# Minibinder design against Alicyclobacillus Prp

The target is the ribosomal processing cysteine protease Prp from Alicyclobacillus.

Target sequence: MIRFTVCQSGDNILEFTVTGHSGYGEAGTDIVCAGVSALVYNAVNSCEALLGIELDASDTKDRLYCQVPRAYRSDANVQLLLHSLQFGIEQMAESYPKHVKVKYRQEME

Starting binder: DELIEEARRLLREVKEAARRGDDERFMYLASAFLSILLRMLKRFRDDPEVLEVAREQFEELWELLKGYMRRARRRRARERERQ

The predicted pose of the binder on its target:
Amino acid sequence: MIRFTVCQSGDNILEFTVTGHSGYGEAGTDIVCAGVSALVYNAVNSCEALLGIELDASDTKDRLYCQVPRAYRSDANVQLLLHSLQFGIEQMAESYPKHVKVKYRQEME
Amino acid sequence: DELIEEARRLLREVKEAARRGDDERFMYLASAFLSILLRMLKRFRDDPEVLEVAREQFEELWELLKGYMRRARRRRARERERQ
Repeated sequence: MIRFTVCQSGDNILEFTVTGHSGYGEAGTDIVCAGVSALVYNAVNSCEALLGIELDASDTKDRLYCQVPRAYRSDANVQLLLHSLQFGIEQMAESYPKHVKVKYRQEME
Repeated sequence: DELIEEARRLLREVKEAARRGDDERFMYLASAFLSILLRMLKRFRDDPEVLEVAREQFEELWELLKGYMRRARRRRARERERQ
């Protein structure tokens, strides 16, 4: 099971985490893992290449973590790209409900 | 199939934009390619041969996006050294 966890404040995505393994195929070569990874890298790279905004991202064997720098948390273009990512992950979860789960958390600052 | 041929065409264009160093075109084409791949998953969810093609193309896209990030970081490092 891959878990995509989104932490929001109102409608603004502040950070997200990808954890786990899909269980659909062999680790590192299955379509679910490849698709989720491509979606995440596309969104992070798009912020940098198209908006000039570098997200704080760390990628380890078992976890991908990304947060939006405080200065850009309400930037409309960053949020559009992150909501587009969320939509793509939700489509993956719809196609592979046993292998992808999306969780939403609301931050109470 | 028309969707599958479009995916192959977009992958070739993504690779060409990467080779030319055209970062904005690369990201626009990568995003279009990703959209096509998601449509392939949905349209062909019961076709294991098409799903295997989609898997391979997702992996290629993922590697291209990682390669882009590495190149961007090297460019920033070189700029810091010259300053």

All structures and changes in binding described here are computed predictions, not measurements.

1. The first candidate carries F58E, with the starting binder as template. Phe58, in the binder's third helix, packs against the target's Ile31, Ala34 and Gly35. The swap is predicted to be very harmful, and no reliable bound structure emerges. The likely reason is that a charged carboxylate replaces a flat ring on a nonpolar patch that cannot compensate it for lost water.

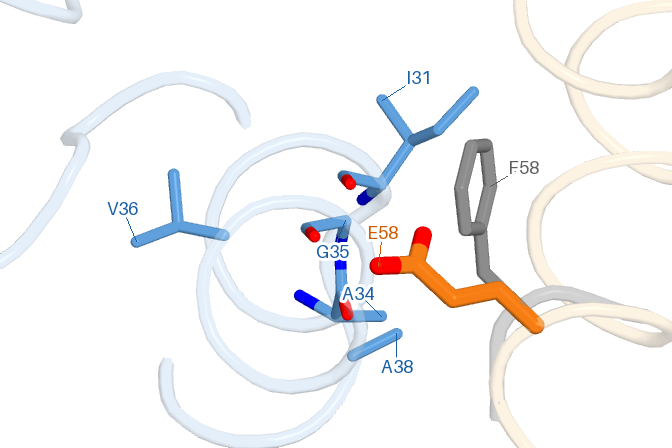
F58E laid onto the earlier design's pose, with the old side chain gray, the new one orange, and target residues Ile31, Ala34, Gly35, Val36 and Ala38 blue. Only one of the repeated predictions is pictured each time, with dashes for its possible hydrogen bonds; the description keeps to bonds found in a majority of the models.

2. L65K changes a third-helix leucine that rests on the target's Ala38, Tyr41 and Asn42 and makes a backbone hydrogen bond to its Asn45. Predicted binding is sharply reduced. The candidate cannot be placed with confidence, perhaps because lysine lacks leucine's compact branched shape and brings a charge to a site with no acidic partner.

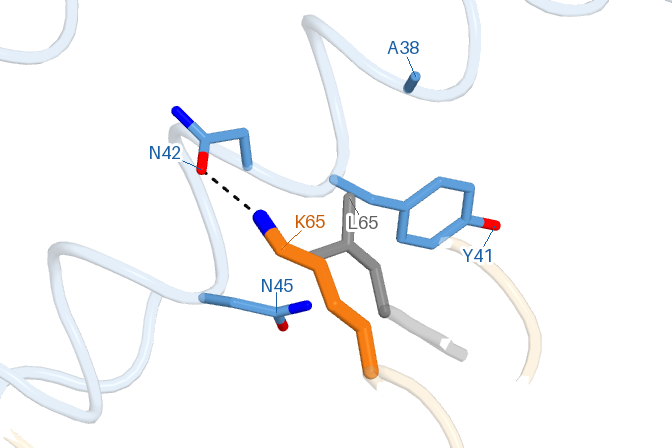
L65K beside target residues Ala38, Tyr41, Asn42 and Asn45.

3. Leu34, in the binder's second helix, lies against the target's Leu39 and Asn42. The predicted effect of L34F is strongly negative, and the binder's position becomes uncertain. Both side chains are hydrophobic, so the trouble is probably the size and rigidity of the ring.

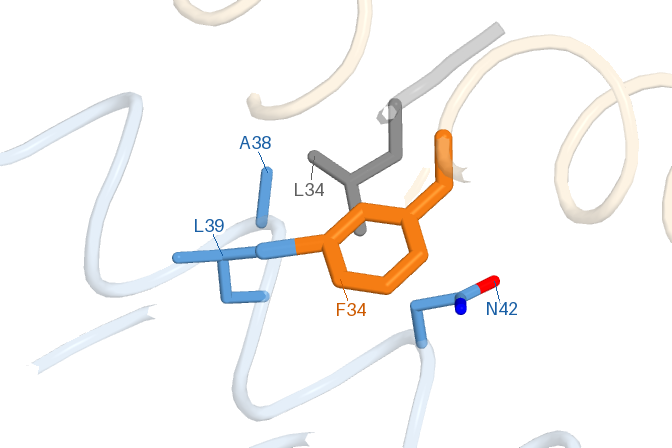
L34F with target residues Ala38, Leu39 and Asn42.

4. F58G removes the binder side chain that covers the target's Ile31, Ala34 and Gly35. This is predicted to be very harmful, and no dependable complex forms in the model. Glycine adds no charge, which suggests that losing the ring is costly in itself, although glycine may also loosen the helix.

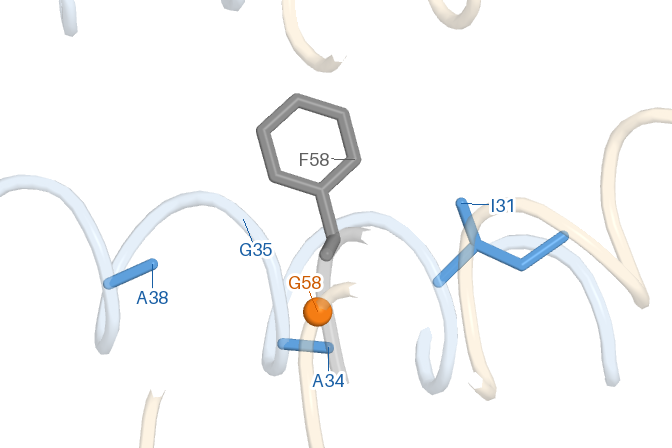
F58G near target residues Ile31, Ala34, Gly35 and Ala38.

5. A30I enlarges a second-helix alanine that only grazes the target's Asn42. Predicted binding is reduced. Isoleucine makes no more of that contact. Elsewhere, binder Leu41 and Leu51 reach target Tyr96 and Ile31 respectively, while binder Lys66 leaves target Tyr41. The branched side chain may disturb how the binder's helices sit, but these shifts do not clearly explain the result.

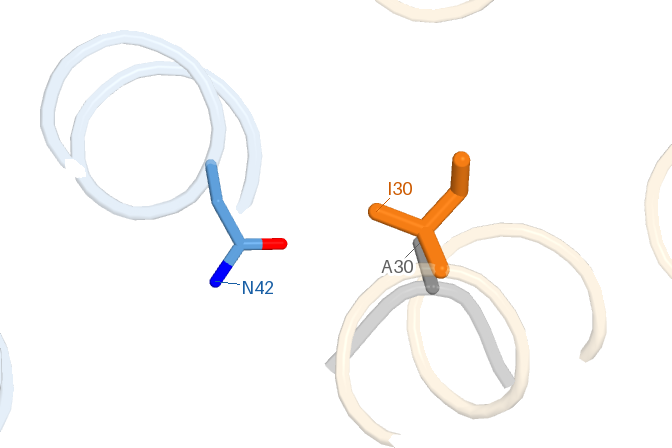
A30I next to the target's Asn42.

6. In L61E, the residue replaced is a third-helix leucine that packs on the target's Ala38. The swap is predicted to be harmful. Glutamate hardly reaches Ala38, although binder Leu34 now packs there and binder Leu41 meets target Tyr96. A carboxylate is presumably a poor neighbour for alanine's methyl group.

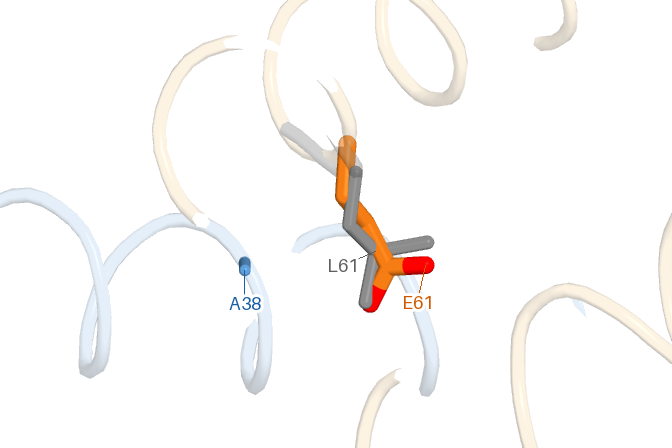
L61E next to the target's Ala38.

7. A30V puts valine in place of the binder alanine that brushes the target's Asn42. Predicted binding is greatly reduced, with no trustworthy placement on the target. Valine is smaller than isoleucine yet fares worse, so bulk alone is not the explanation. Both branch at the beta carbon, which may suit this helical position less well than alanine does.

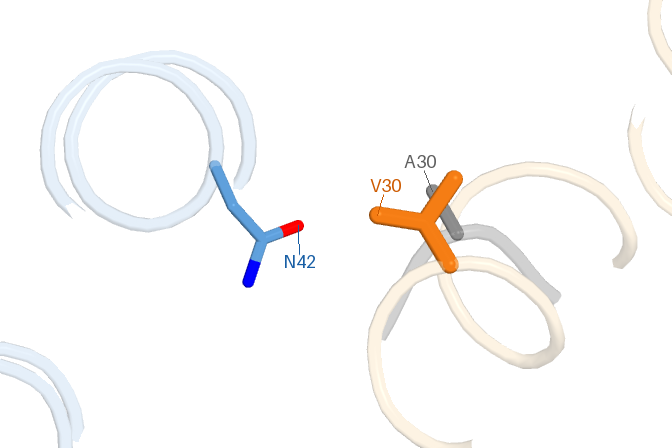
A30V beside the target's Asn42.

8. E24K reverses the charge of a second-helix glutamate that has no lasting contact with the target. The predicted effect is positive, and this candidate becomes the template. Lysine has no consistent partner on the target either, so contacts do not explain the gain. A more favorable charge balance at the edge of the interface is one possibility.

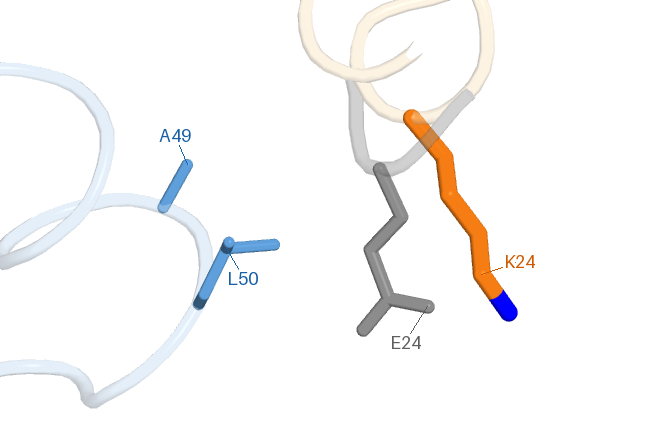
E24K with target residues Ala49 and Leu50.

9. The binder's Leu38, in the second helix, packs against the target's Leu39 and Met92. L38H is predicted to be very harmful, leaving the bound arrangement unresolved. Histidine's polar ring is probably a poor substitute for a flexible hydrocarbon against these greasy side chains.

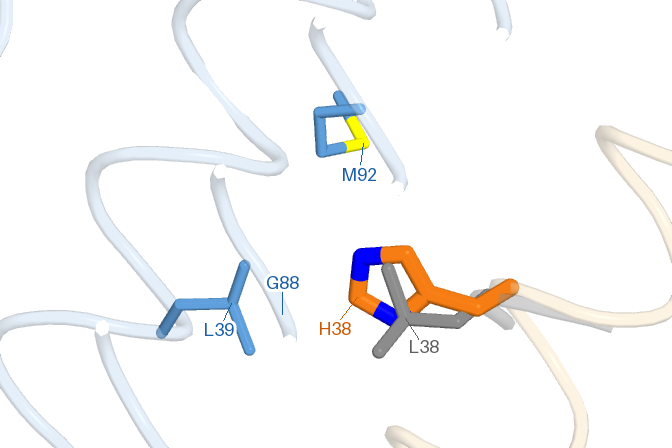
L38H among target residues Leu39, Gly88 and Met92.

10. L41I moves the branch point of a second-helix leucine that, in the current template, touches the target's Ile31, Met92 and Tyr96. The swap is predicted to be helpful and joins E24K in the template. Isoleucine keeps Met92 and Tyr96 and trades Ile31 for the target's Ser95, while binder Arg73 loses its contact with target Glu54. With size and hydrophobicity conserved, the gain likely comes from a better fit to the end of the target helix.

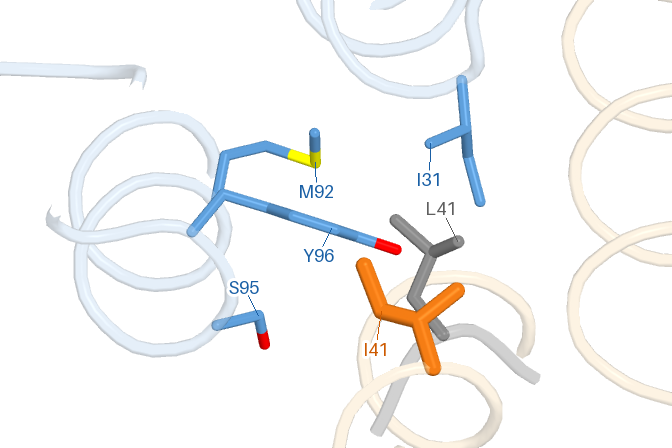
L41I with target residues Ile31, Met92, Ser95 and Tyr96.

11. L38Y places a tyrosine where the binder's leucine meets the target's Leu39 and Met92. Predicted binding is again much reduced, and the model finds no convincing complex. Taken with histidine, this suggests that the site accommodates an aliphatic side chain much better than a rigid ring bearing polar atoms.

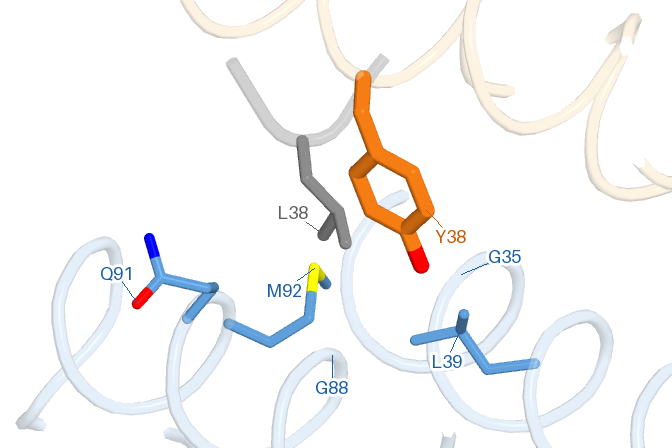
L38Y among target residues Gly35, Leu39, Gly88, Gln91 and Met92.

12. W62S shrinks a third-helix tryptophan that spreads over the target's Cys33, Ala34, Ser37, Ala38 and Tyr41. Predicted binding is essentially unchanged, and the template keeps tryptophan. Serine hydrogen-bonds to Ser37 and still touches Ala38, where binder Leu61 also gains a contact, while binder Arg76 stops packing on target Glu48. The new hydrogen bond may offset the lost surface, or the large ring may contribute less than its footprint implies.

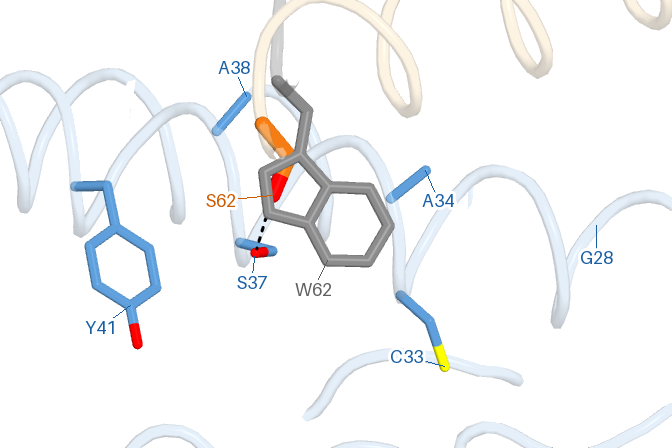
W62S with target residues Gly28, Cys33, Ala34, Ser37, Ala38 and Tyr41.

13. L65Y replaces the binder leucine that sits on the target's Ala38, Tyr41 and Asn42, with its backbone bonded to Asn45. The predicted effect is strongly negative. Tyrosine keeps the same packing partners and hydrogen-bonds to Asn42, but the Asn45 bond is gone. Binder Met27 also loses target Asn42, and binder Trp62 loses target Ala38, while new contacts appear at target Ala49 and Ile31. The ring probably displaces its neighbours, and since lysine also fares poorly, this site seems to favor leucine's shape.

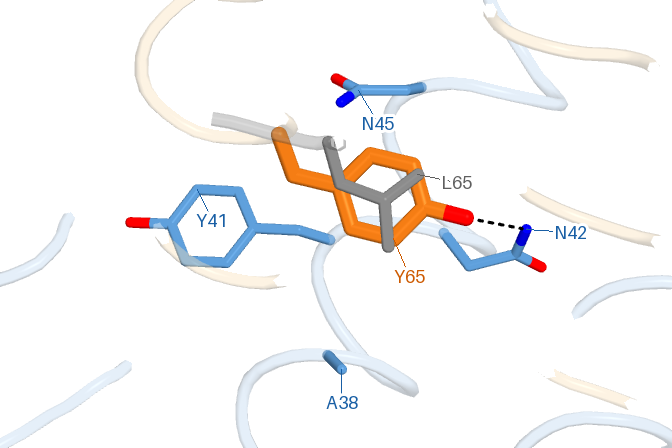
L65Y beside target residues Ala38, Tyr41, Asn42 and Asn45.

14. F58Y adds a hydroxyl to the binder ring lying on the target's Ile31, Ala34 and Gly35. It is predicted to be very harmful, and the candidate has no well-defined position on the target. The hydroxyl may lack room or a hydrogen-bonding partner. Together with the glutamate and glycine results, this points to a site that needs a large, wholly nonpolar side chain of closely matched shape.

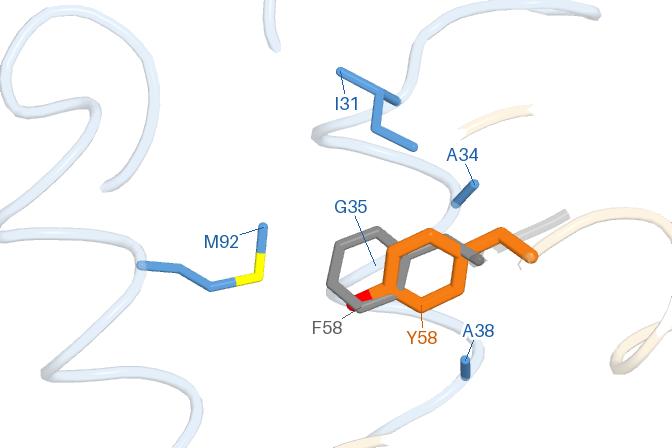
F58Y with target residues Ile31, Ala34, Gly35, Ala38 and Met92.

15. Ala72, in the binder's third helix, makes only glancing contact with the target's Glu48. With A72H, predicted binding is reduced. Histidine merely skims the target's Glu48 and Ala49, and binder Arg76, a turn further along, loses its packing and salt bridge with Glu48. The ring likely obstructs that ion pair while offering little in return.

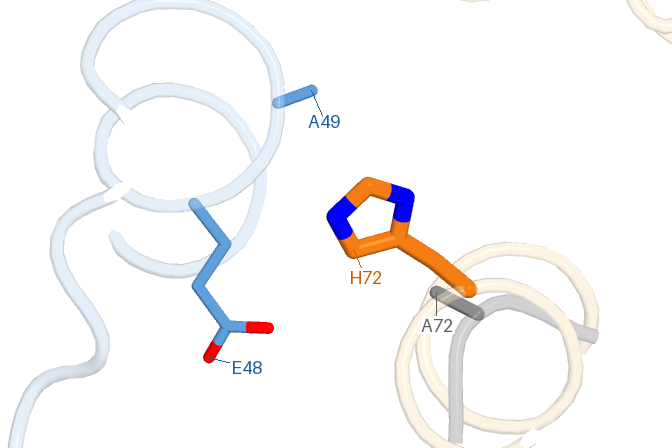
A72H near target residues Glu48 and Ala49.

16. R55V replaces a third-helix arginine that hydrogen-bonds to the backbone of the target's Thr29 and packs on its Asp30 and Ile31. The swap is predicted to be very harmful. Valine touches the target's Gly28, Thr29 and Ile31, but the hydrogen bond and the Asp30 contact disappear. Binder Ile41 gains target Ile31, and binder Leu61 takes over from Leu34 on target Ala38. Arginine's reach, hydrogen bonding and positive charge beside an aspartate are the probable losses.

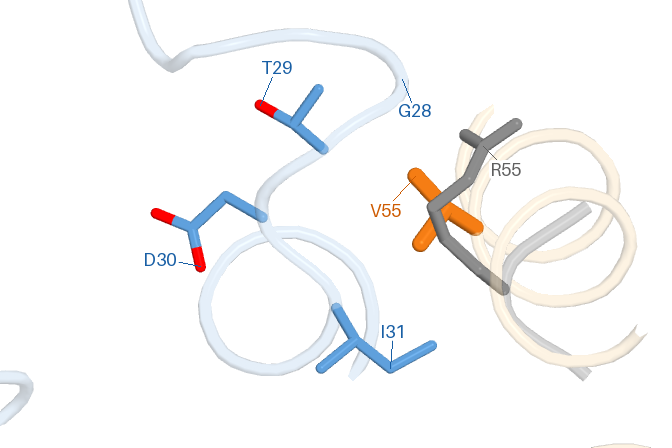
R55V with target residues Gly28, Thr29, Asp30 and Ile31.

17. M27A shortens a second-helix methionine that lies across the target's Asn42, Asn45, Ser46 and Leu50. Predicted binding is improved, and the swap enters the template. Alanine retains only Leu50. Binder Leu65 now packs on target Asn45 instead of bonding to it through the backbone, and binder Tyr68 leaves target Asn45 and Ala49. Methionine may have been crowding a largely polar stretch, so that trimming it lets the helices settle.

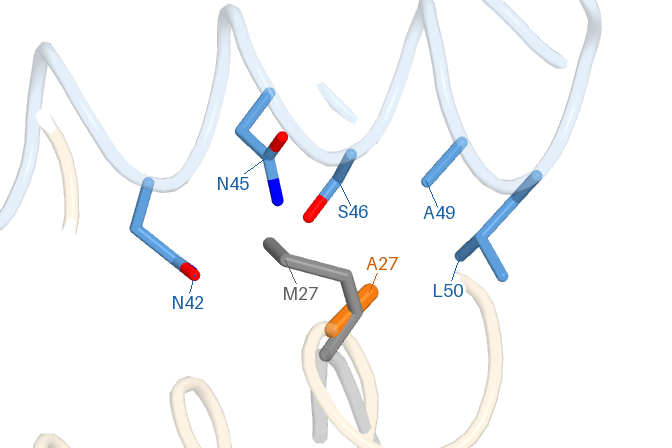
M27A with target residues Asn42, Asn45, Ser46, Ala49 and Leu50.

The best design is E24K+M27A+L41I. Its predicted binding is greatly improved over the starting binder, and its interface is modelled with confidence.

Final binder: DELIEEARRLLREVKEAARRGDDKRFAYLASAFLSILLRMIKRFRDDPEVLEVAREQFEELWELLKGYMRRARRRRARERERQ

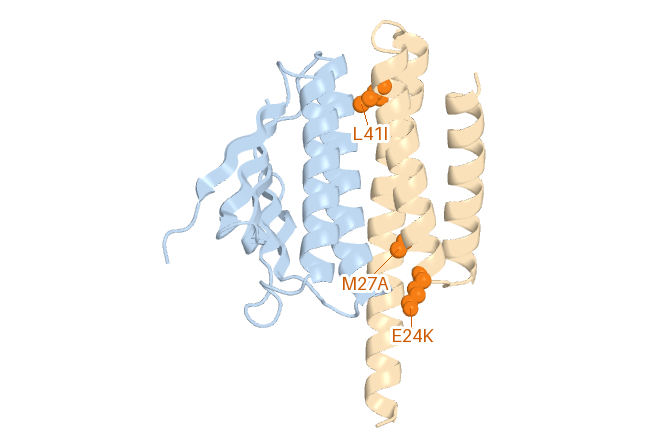
The whole final complex, with the target pale blue, the binder pale orange, and the side chains that differ from the start as orange spheres.

The predictions favor a closely fitted hydrophobic core on the binder's second and third helices. It has phenylalanine at 58 over the target's Ile31, Ala34 and Gly35, leucine at 34 and 38 against its Leu39, and leucine at 65 on its Tyr41, Asn42 and Asn45. Isoleucine is preferred to leucine at binder position 41, facing the target's Met92, Ser95 and Tyr96, and leucine is preferred to glutamate at 61. Binder position 62 is more forgiving, accepting either tryptophan or serine.

Around this core, the predictions favor arginine at binder position 55, beside the target's Asp30, and alanine at 27, 30 and 72. Lysine is preferred at 24, and in the final model it joins binder Ala27 and Tyr28 on the target's Leu50. That model also has binder Ser31 hydrogen-bonded to target Asn42, and binder Arg73 and Arg76 in salt bridges with target Glu48, although none of these three positions is tested by a swap.

The changes to avoid, by these predictions, are charges in the binder's core, rings in place of its leucines at 34, 38 and 65, removal or hydroxylation of the ring at 58, and beta-branched side chains at 30. A larger footprint is no reliable guide on this target, where the models tend to reward fit over bulk.